Biochemist: The target is a molybdopterin-dependent oxidoreductase from a Planctomycetaceae bacterium, possibly just one domain: MTLQLILQQTPGMERTVTYEQLRELPHELQIDDISSLFPGRSGMGIRFGPFVRQILEYQGPLGNVELHASADQFCKVIAWDQIESQAILVYEQQGQPLPQSAGGPFRLLVPGTVLCGTGTLDNCVNVKHLDRVVLDSSPETPV

The starting binder is a nanobody: DVQLVESGGGLVQPGGSLRLSCAASESLANILNVAWYRQGPGEQRELVAVILSSRLIYYADSVKGRFTISRDNAKNMVYLLMSNLRPEDTAVYYCNRFFNGPWGQGTQVTVSS

Modelled complex:
Amino acid sequence: MTLQLILQQTPGMERTVTYEQLRELPHELQIDDISSLFPGRSGMGIRFGPFVRQILEYQGPLGNVELHASADQFCKVIAWDQIESQAILVYEQQGQPLPQSAGGPFRLLVPGTVLCGTGTLDNCVNVKHLDRVVLDSSPETPV
Amino acid sequence: DVQLVESGGGLVQPGGSLRLSCAASESLANILNVAWYRQGPGEQRELVAVILSSRLIYYADSVKGRFTISRDNAKNMVYLLMSNLRPEDTAVYYCNRFFNGPWGQGTQVTVSS
């Protein structure tokens, strides 16, 4: 079964990225050991913001992002700029796809204060079983 | 609707070198992520190297240290310089968008004594 993540730009473009393609991205985008950013976790991740930008080949403004775990009928919506610089897509553990027990095959993690359950307006952006990311690239594009 | 056209293949002896070229048809090519792939006889197509629009590079382990990918955005060209070629490098080589576009005809590289 091909493990894949769908990146969708609204309007228009959709790209599918496989586990093997993630491993084939330049090492500058990779985090070889996420334990330095997420104590108590292990595995390999990719810098989510730059990854999304490179895959969609889009450098313009983005509005909201939808983070889908379709098997769980779950979707989190957040402003892209809240996660772009910090989010890590975790996809591998011990040379294998991230296991289900660790939230795999794809899991988004954001370091620090954006975790769920911390206040009056909770955003749980640490989505387990992430399978689709939908980005708003509306015509409000600054020059 | 960017077309990518491969050229530069040929017959070369083991240990030799060859430069492949990938010509892009449109002025927006400088935003593209481009990869070289190859398909040997009876084999599945495999990734060889990637160069992103940011100029970050990935090489497959089988070619690291021997092949060099580069891009010239002003000329809309991507190159693959292949050095120290081996018989197992014999394949049809393709350039394409890293996340799949239509495949071109490719360019044949044959490494044989």

Where is the site?

Structural biologist: Numbering each chain sequentially, it covers much of the target's Gln21 to Leu29 stretch, plus Arg15, Val17, Gln54, Ile55 and Glu57. All structures and verdicts on binding here are computed, not measured.

Biochemist: The first step makes L32M, L56P and I57L. Binder Leu56 rests against target Pro26, Glu28 and Leu29, while Leu32 and Ile57 only graze the target. What happens?

Structural biologist: The set is predicted to be very harmful. No reliable binding mode emerges, perhaps because proline restricts the CDR2 backbone and sacrifices leucine's reach.

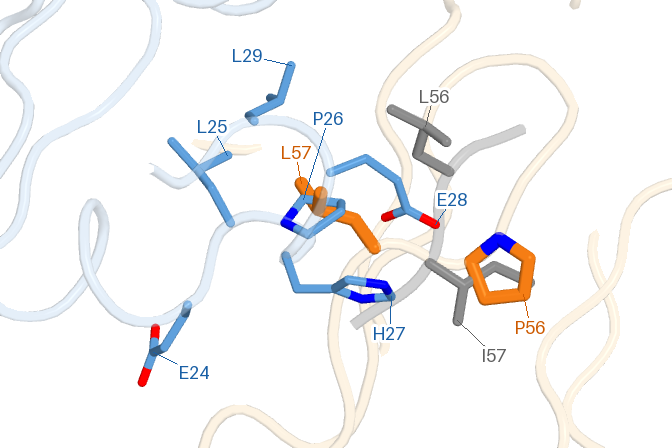
L56P and I57L overlaid on the earlier pose near target Pro26 and Leu29, with old side chains gray, new ones orange and target residues blue. Only one of the repeated predictions is pictured each time, with dashes for its possible hydrogen bonds; a bond that most other predictions lack is treated as absent in the text.

Biochemist: What about L52F, Y58E and N100H? Leu52 meets target Pro26 and Gln54, Tyr58 lies against target Glu24, and Asn100 skims target Arg15.

Structural biologist: Together they are predicted to be severely damaging, and the nanobody cannot be placed with confidence. Glutamate may repel target Glu24, and phenylalanine may crowd its neighbors.

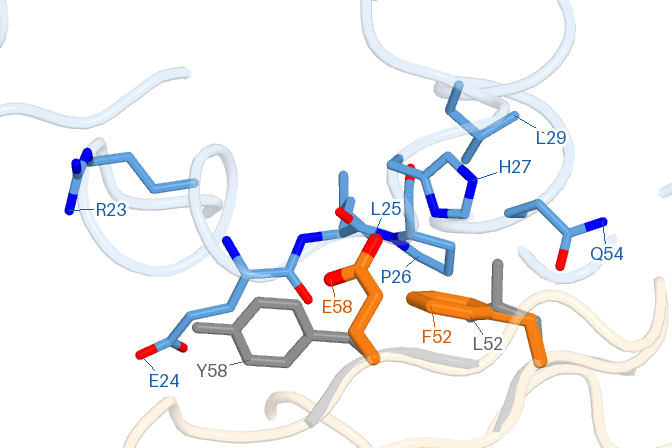
Y58E and L52F overlaid on the earlier pose near target Glu24, Pro26 and Gln54.

Biochemist: And L32R with Y58D, where leucine brushes target Glu57 and tyrosine meets target Glu24?

Structural biologist: This pair is predicted to be very harmful. The complex is uncertain, but an acid facing target Glu24 is again a plausible cause.

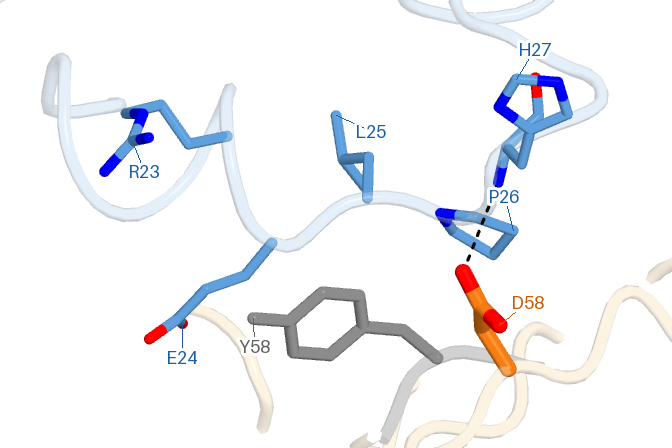
Y58D beside target Glu24 and Pro26.

Biochemist: L56F and Y58Q replace the side chains covering target Glu24, Pro26, Glu28 and Leu29. How do they fare?

Structural biologist: They are predicted to be highly damaging, leaving no convincing arrangement. Neither adds charge, so extra bulk at 56 or the missing ring at 58 may be responsible.

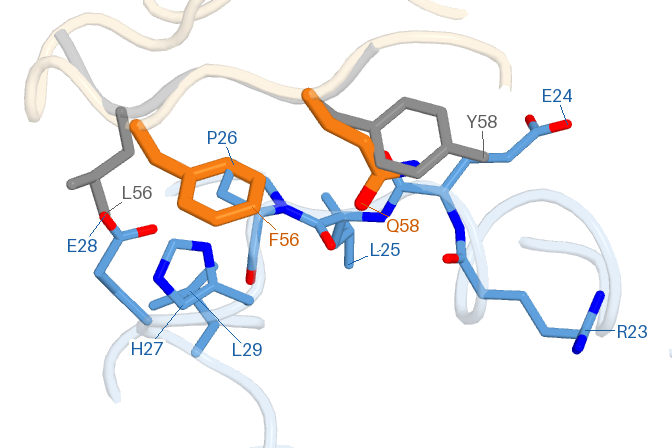
Y58Q and L56F overlaid on the earlier pose near target Glu24, Pro26 and Leu29.

Biochemist: Next come L32M, S53K and F99K. Leu32 grazes target Glu57, Ser53 hydrogen-bonds to target Gln54, and Phe99 contacts target Val17, Gln21 and Ile55.

Structural biologist: That step is predicted to be very harmful, with no dependable placement. Lysine could disrupt the short hydrogen bond at 53, or bury charge against nonpolar surface at 99.

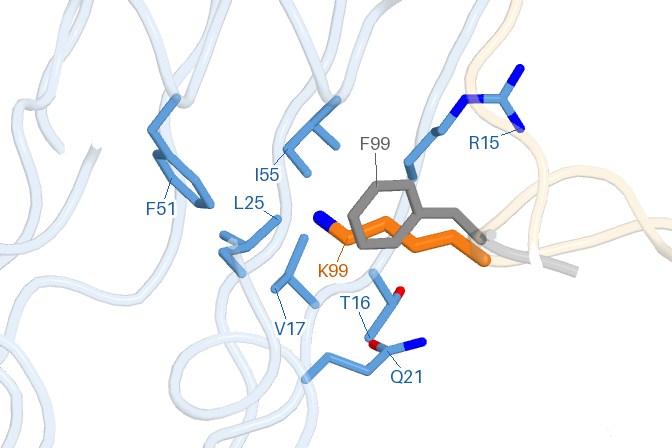
F99K overlaid on the earlier pose near target Arg15, Val17 and Ile55.

Biochemist: What of L56Y, F98H and F99W? Phe98 sits against target Gln21 and Leu25, Leu56 by target Pro26, and Phe99 by target Ile55.

Structural biologist: These replacements are predicted to be severely damaging. No trustworthy complex forms; the larger side chains may not fit, or histidine may be too polar for target Leu25.

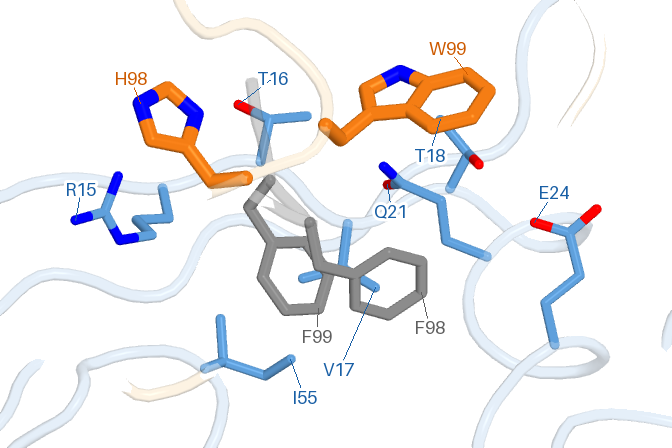
F99W and F98H overlaid on the earlier pose near target Gln21 and Ile55.

Biochemist: And L32Y, V50I and L52V? Leu32 and Val50 skim target Glu57 and Glu24 respectively, while Leu52 leans on target Pro26 and Gln54.

Structural biologist: The combination is predicted to be very harmful, and the geometry is unresolved. Valine may be too short to preserve leucine's packing, though its effect isn't isolated.

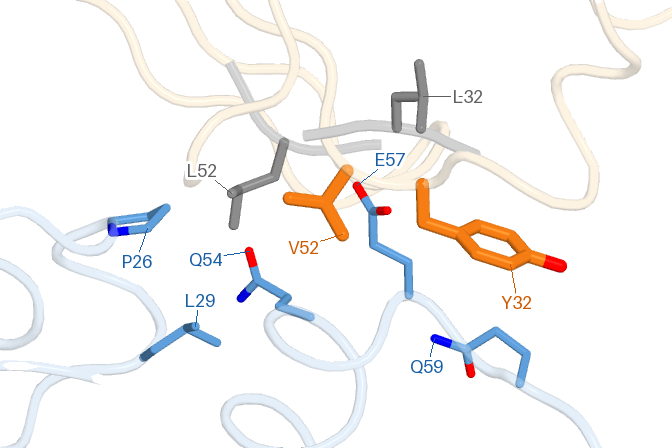
L52V and L32Y beside target Pro26, Gln54 and Glu57.

Biochemist: L52T and F99M change that same leucine and the ring against target Val17, Gln21 and Ile55. What follows?

Structural biologist: They are predicted to be highly damaging, without a credible docking position. Threonine, shorter and more polar, may cover target Pro26 poorly, but methionine could contribute too.

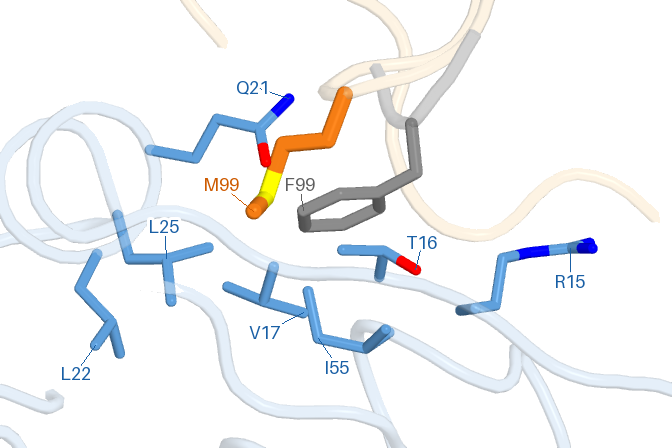
F99M beside target Val17, Gln21 and Ile55.

Biochemist: How about S54N and Y58H? Binder Ser54 lightly touches target Gln54, and Tyr58 rests on target Glu24.

Structural biologist: This pair is predicted to be helpful, and it displaces the starting design as the current lead. Asn54 still only grazes target Gln54, while His58 meets both target Glu24 and Pro26. A compact ring may fit better there, although either replacement could account for the gain.

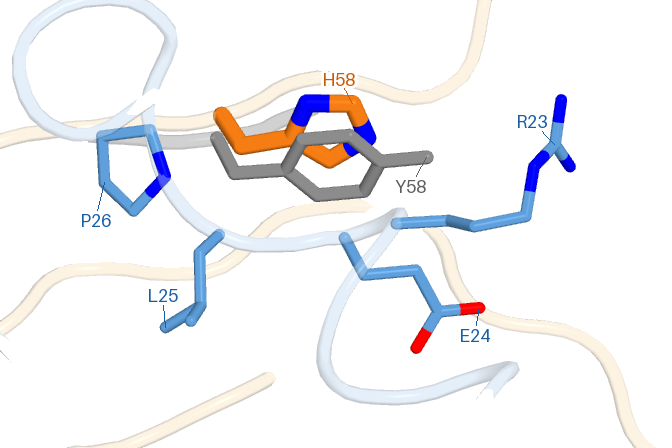
Y58H beside target Glu24 and Pro26.

Biochemist: On that background come I31L, L32I and F99T. Ile31 and Leu32 brush target Glu57, and Phe99 now lies against target Leu25 and Ile55.

Structural biologist: The step is predicted to be advantageous, so all three join the current lead. Leu31 remains peripheral, Ile32 settles against target Glu57, and Thr99 hydrogen-bonds to target Arg15 while contacting it and Ile55. Elsewhere, binder Asn33 and Asn54 gain hydrogen bonds to target Gln54, and Phe98 reaches target Ile55. Threonine may offer arginine a polar partner while letting its neighbors approach, but the credit belongs to the set.

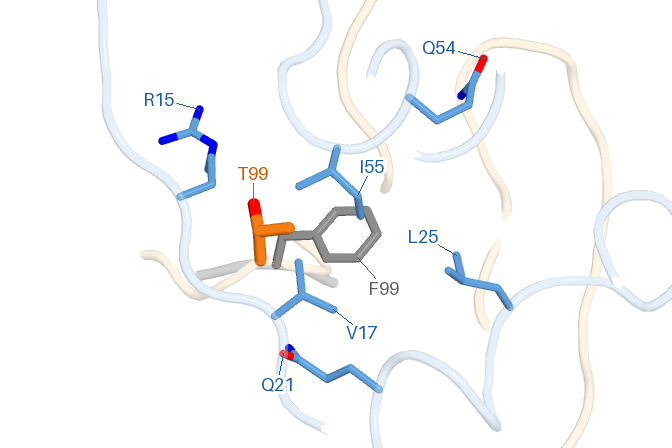
F99T beside target Arg15 and Ile55.

Biochemist: What about L52I and R97M? Leu52 now contacts target Leu25, Pro26 and Gln54. Arg97 forms a salt bridge with target Glu57, close to the similarly charged target Arg15.

Structural biologist: Against the current lead, this is predicted to be very harmful. No clear binding mode remains. Methionine cannot form the salt bridge, and isoleucine's branching may disturb packing.

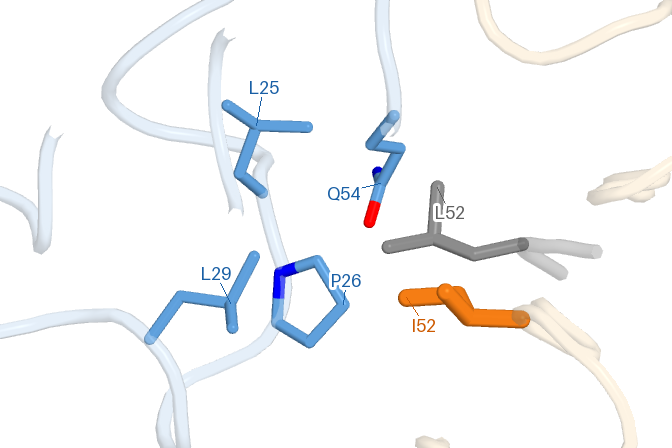
L52I beside target Leu25, Pro26 and Gln54.

Biochemist: And I32K, N54S and R97E? Ile32 and Arg97 both engage target Glu57, and Asn54 hydrogen-bonds to target Gln54.

Structural biologist: They are predicted to be severely damaging. Lys32 and Ser54 keep those contacts, but Glu97 loses the salt bridge and hardly reaches target Arg15. Binder Asn33 and Ser53 each lose a hydrogen bond to target Gln54, and Thr99 loses its packing against target Arg15. Reversing the charge beside target Glu57 probably unsettles the network.

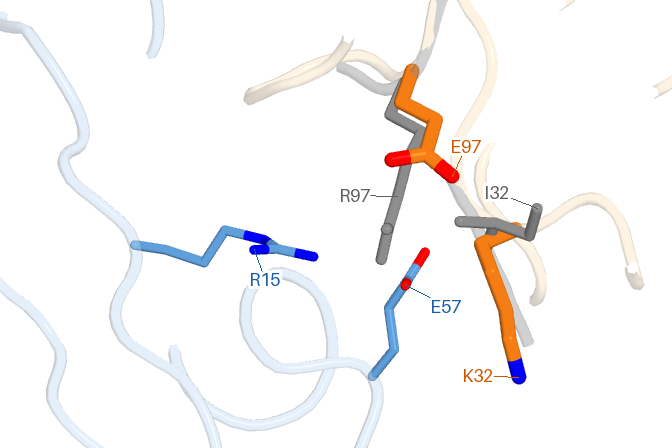
R97E and I32K beside target Arg15 and Glu57.

Biochemist: Then N33L, L56K and I57V. Asn33 hydrogen-bonds to target Gln54 and Glu57, Leu56 covers target Pro26, Glu28 and Leu29, and Ile57 skims that proline.

Structural biologist: This set is predicted to be highly harmful, with no reliable orientation. Leucine lacks asparagine's hydrogen-bonding amide, and lysine may suit the partly nonpolar patch poorly.

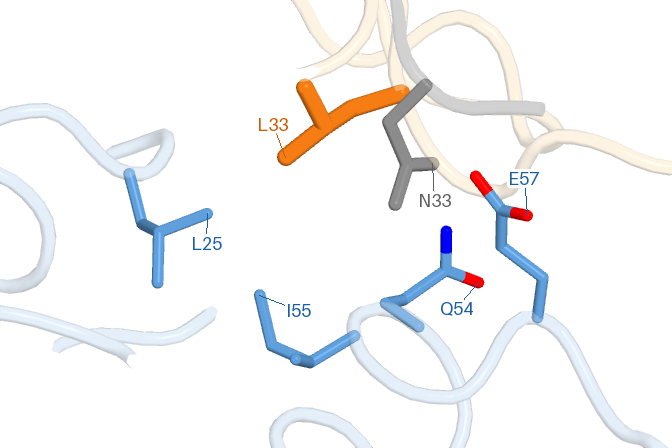
N33L overlaid on the earlier pose near target Gln54 and Glu57.

Biochemist: What do L52V and S53L do? Leu52 rests on target Leu25, Pro26 and Gln54, and Ser53 hydrogen-bonds to that glutamine.

Structural biologist: They are predicted to be very damaging. The complex is poorly defined, plausibly because valine shortens a packing contact while leucine removes a bonding hydroxyl.

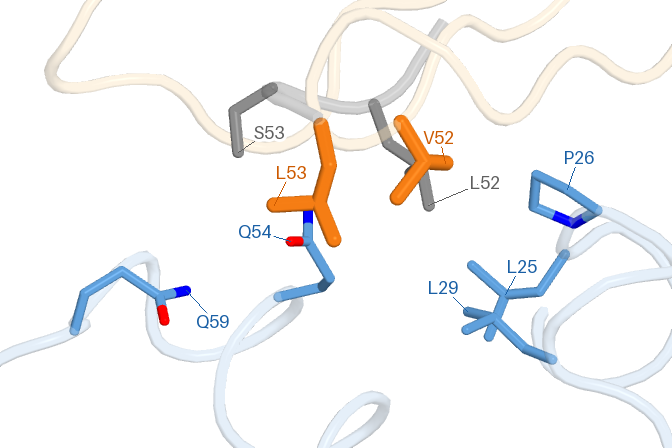
L52V and S53L overlaid on the earlier pose near target Pro26 and Gln54.

Biochemist: And V50I with R97A, where valine grazes target Glu24 and arginine pairs with target Glu57?

Structural biologist: That step is predicted to be severely harmful. Ile50 stays marginal, and Ala97 makes no consistent contact. Binder Asn33 and Asn54 each lose a hydrogen bond to target Gln54, and Leu52 leaves target Leu25. This suggests that the salt bridge helps position the wider interface.

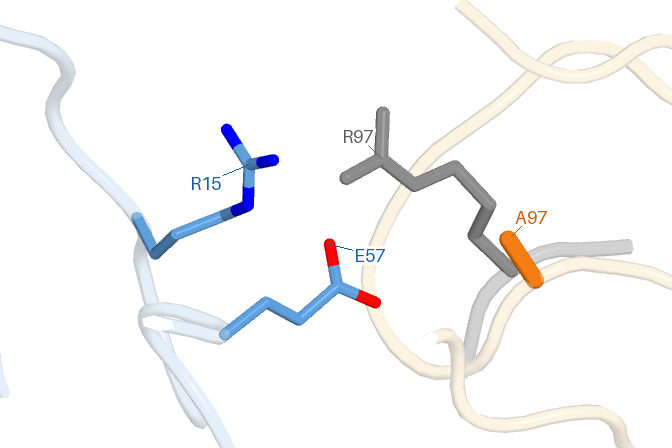
R97A beside target Arg15 and Glu57.

Biochemist: Which design comes out best?

Structural biologist: The one carrying I31L, L32I, S54N, Y58H and F99T. It is predicted to be far better than the start, with moderate confidence in its interface: DVQLVESGGGLVQPGGSLRLSCAASESLANLINVAWYRQGPGEQRELVAVILSNRLIHYADSVKGRFTISRDNAKNMVYLLMSNLRPEDTAVYYCNRFTNGPWGQGTQVTVSS

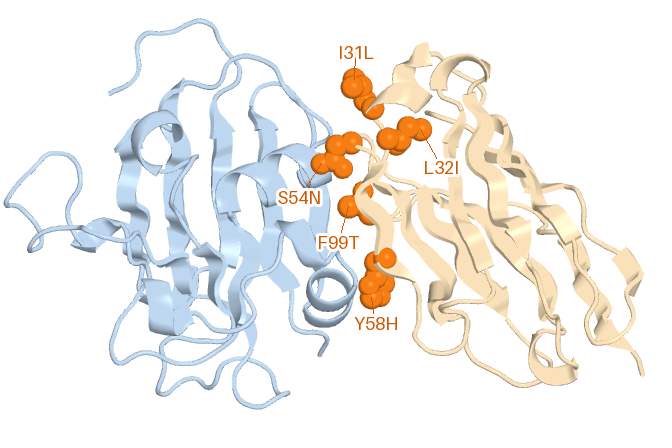
The final complex, with the target pale blue, the binder pale orange and side chains that differ from the start as orange spheres.

Biochemist: So what does this target want from a binder?

Structural biologist: The predictions favor Arg97 opposite target Glu57, and small hydrogen-bonding side chains, Asn33, Ser53 and Asn54, around target Gln54. Nonpolar packing comes from Leu52 and Leu56 around target Pro26, Phe98 against target Leu25 and Ile55, and Ile32 against target Glu57. They also favor His58, alongside framework Leu47, at target Glu24, and a small polar Thr99 by target Arg15.

They disfavor acids at binder position 58, losing Arg97, reshaping Leu52 or Leu56, and nonpolar replacements at 33 or 53. Because every step combines replacements, each single-position preference remains an inference.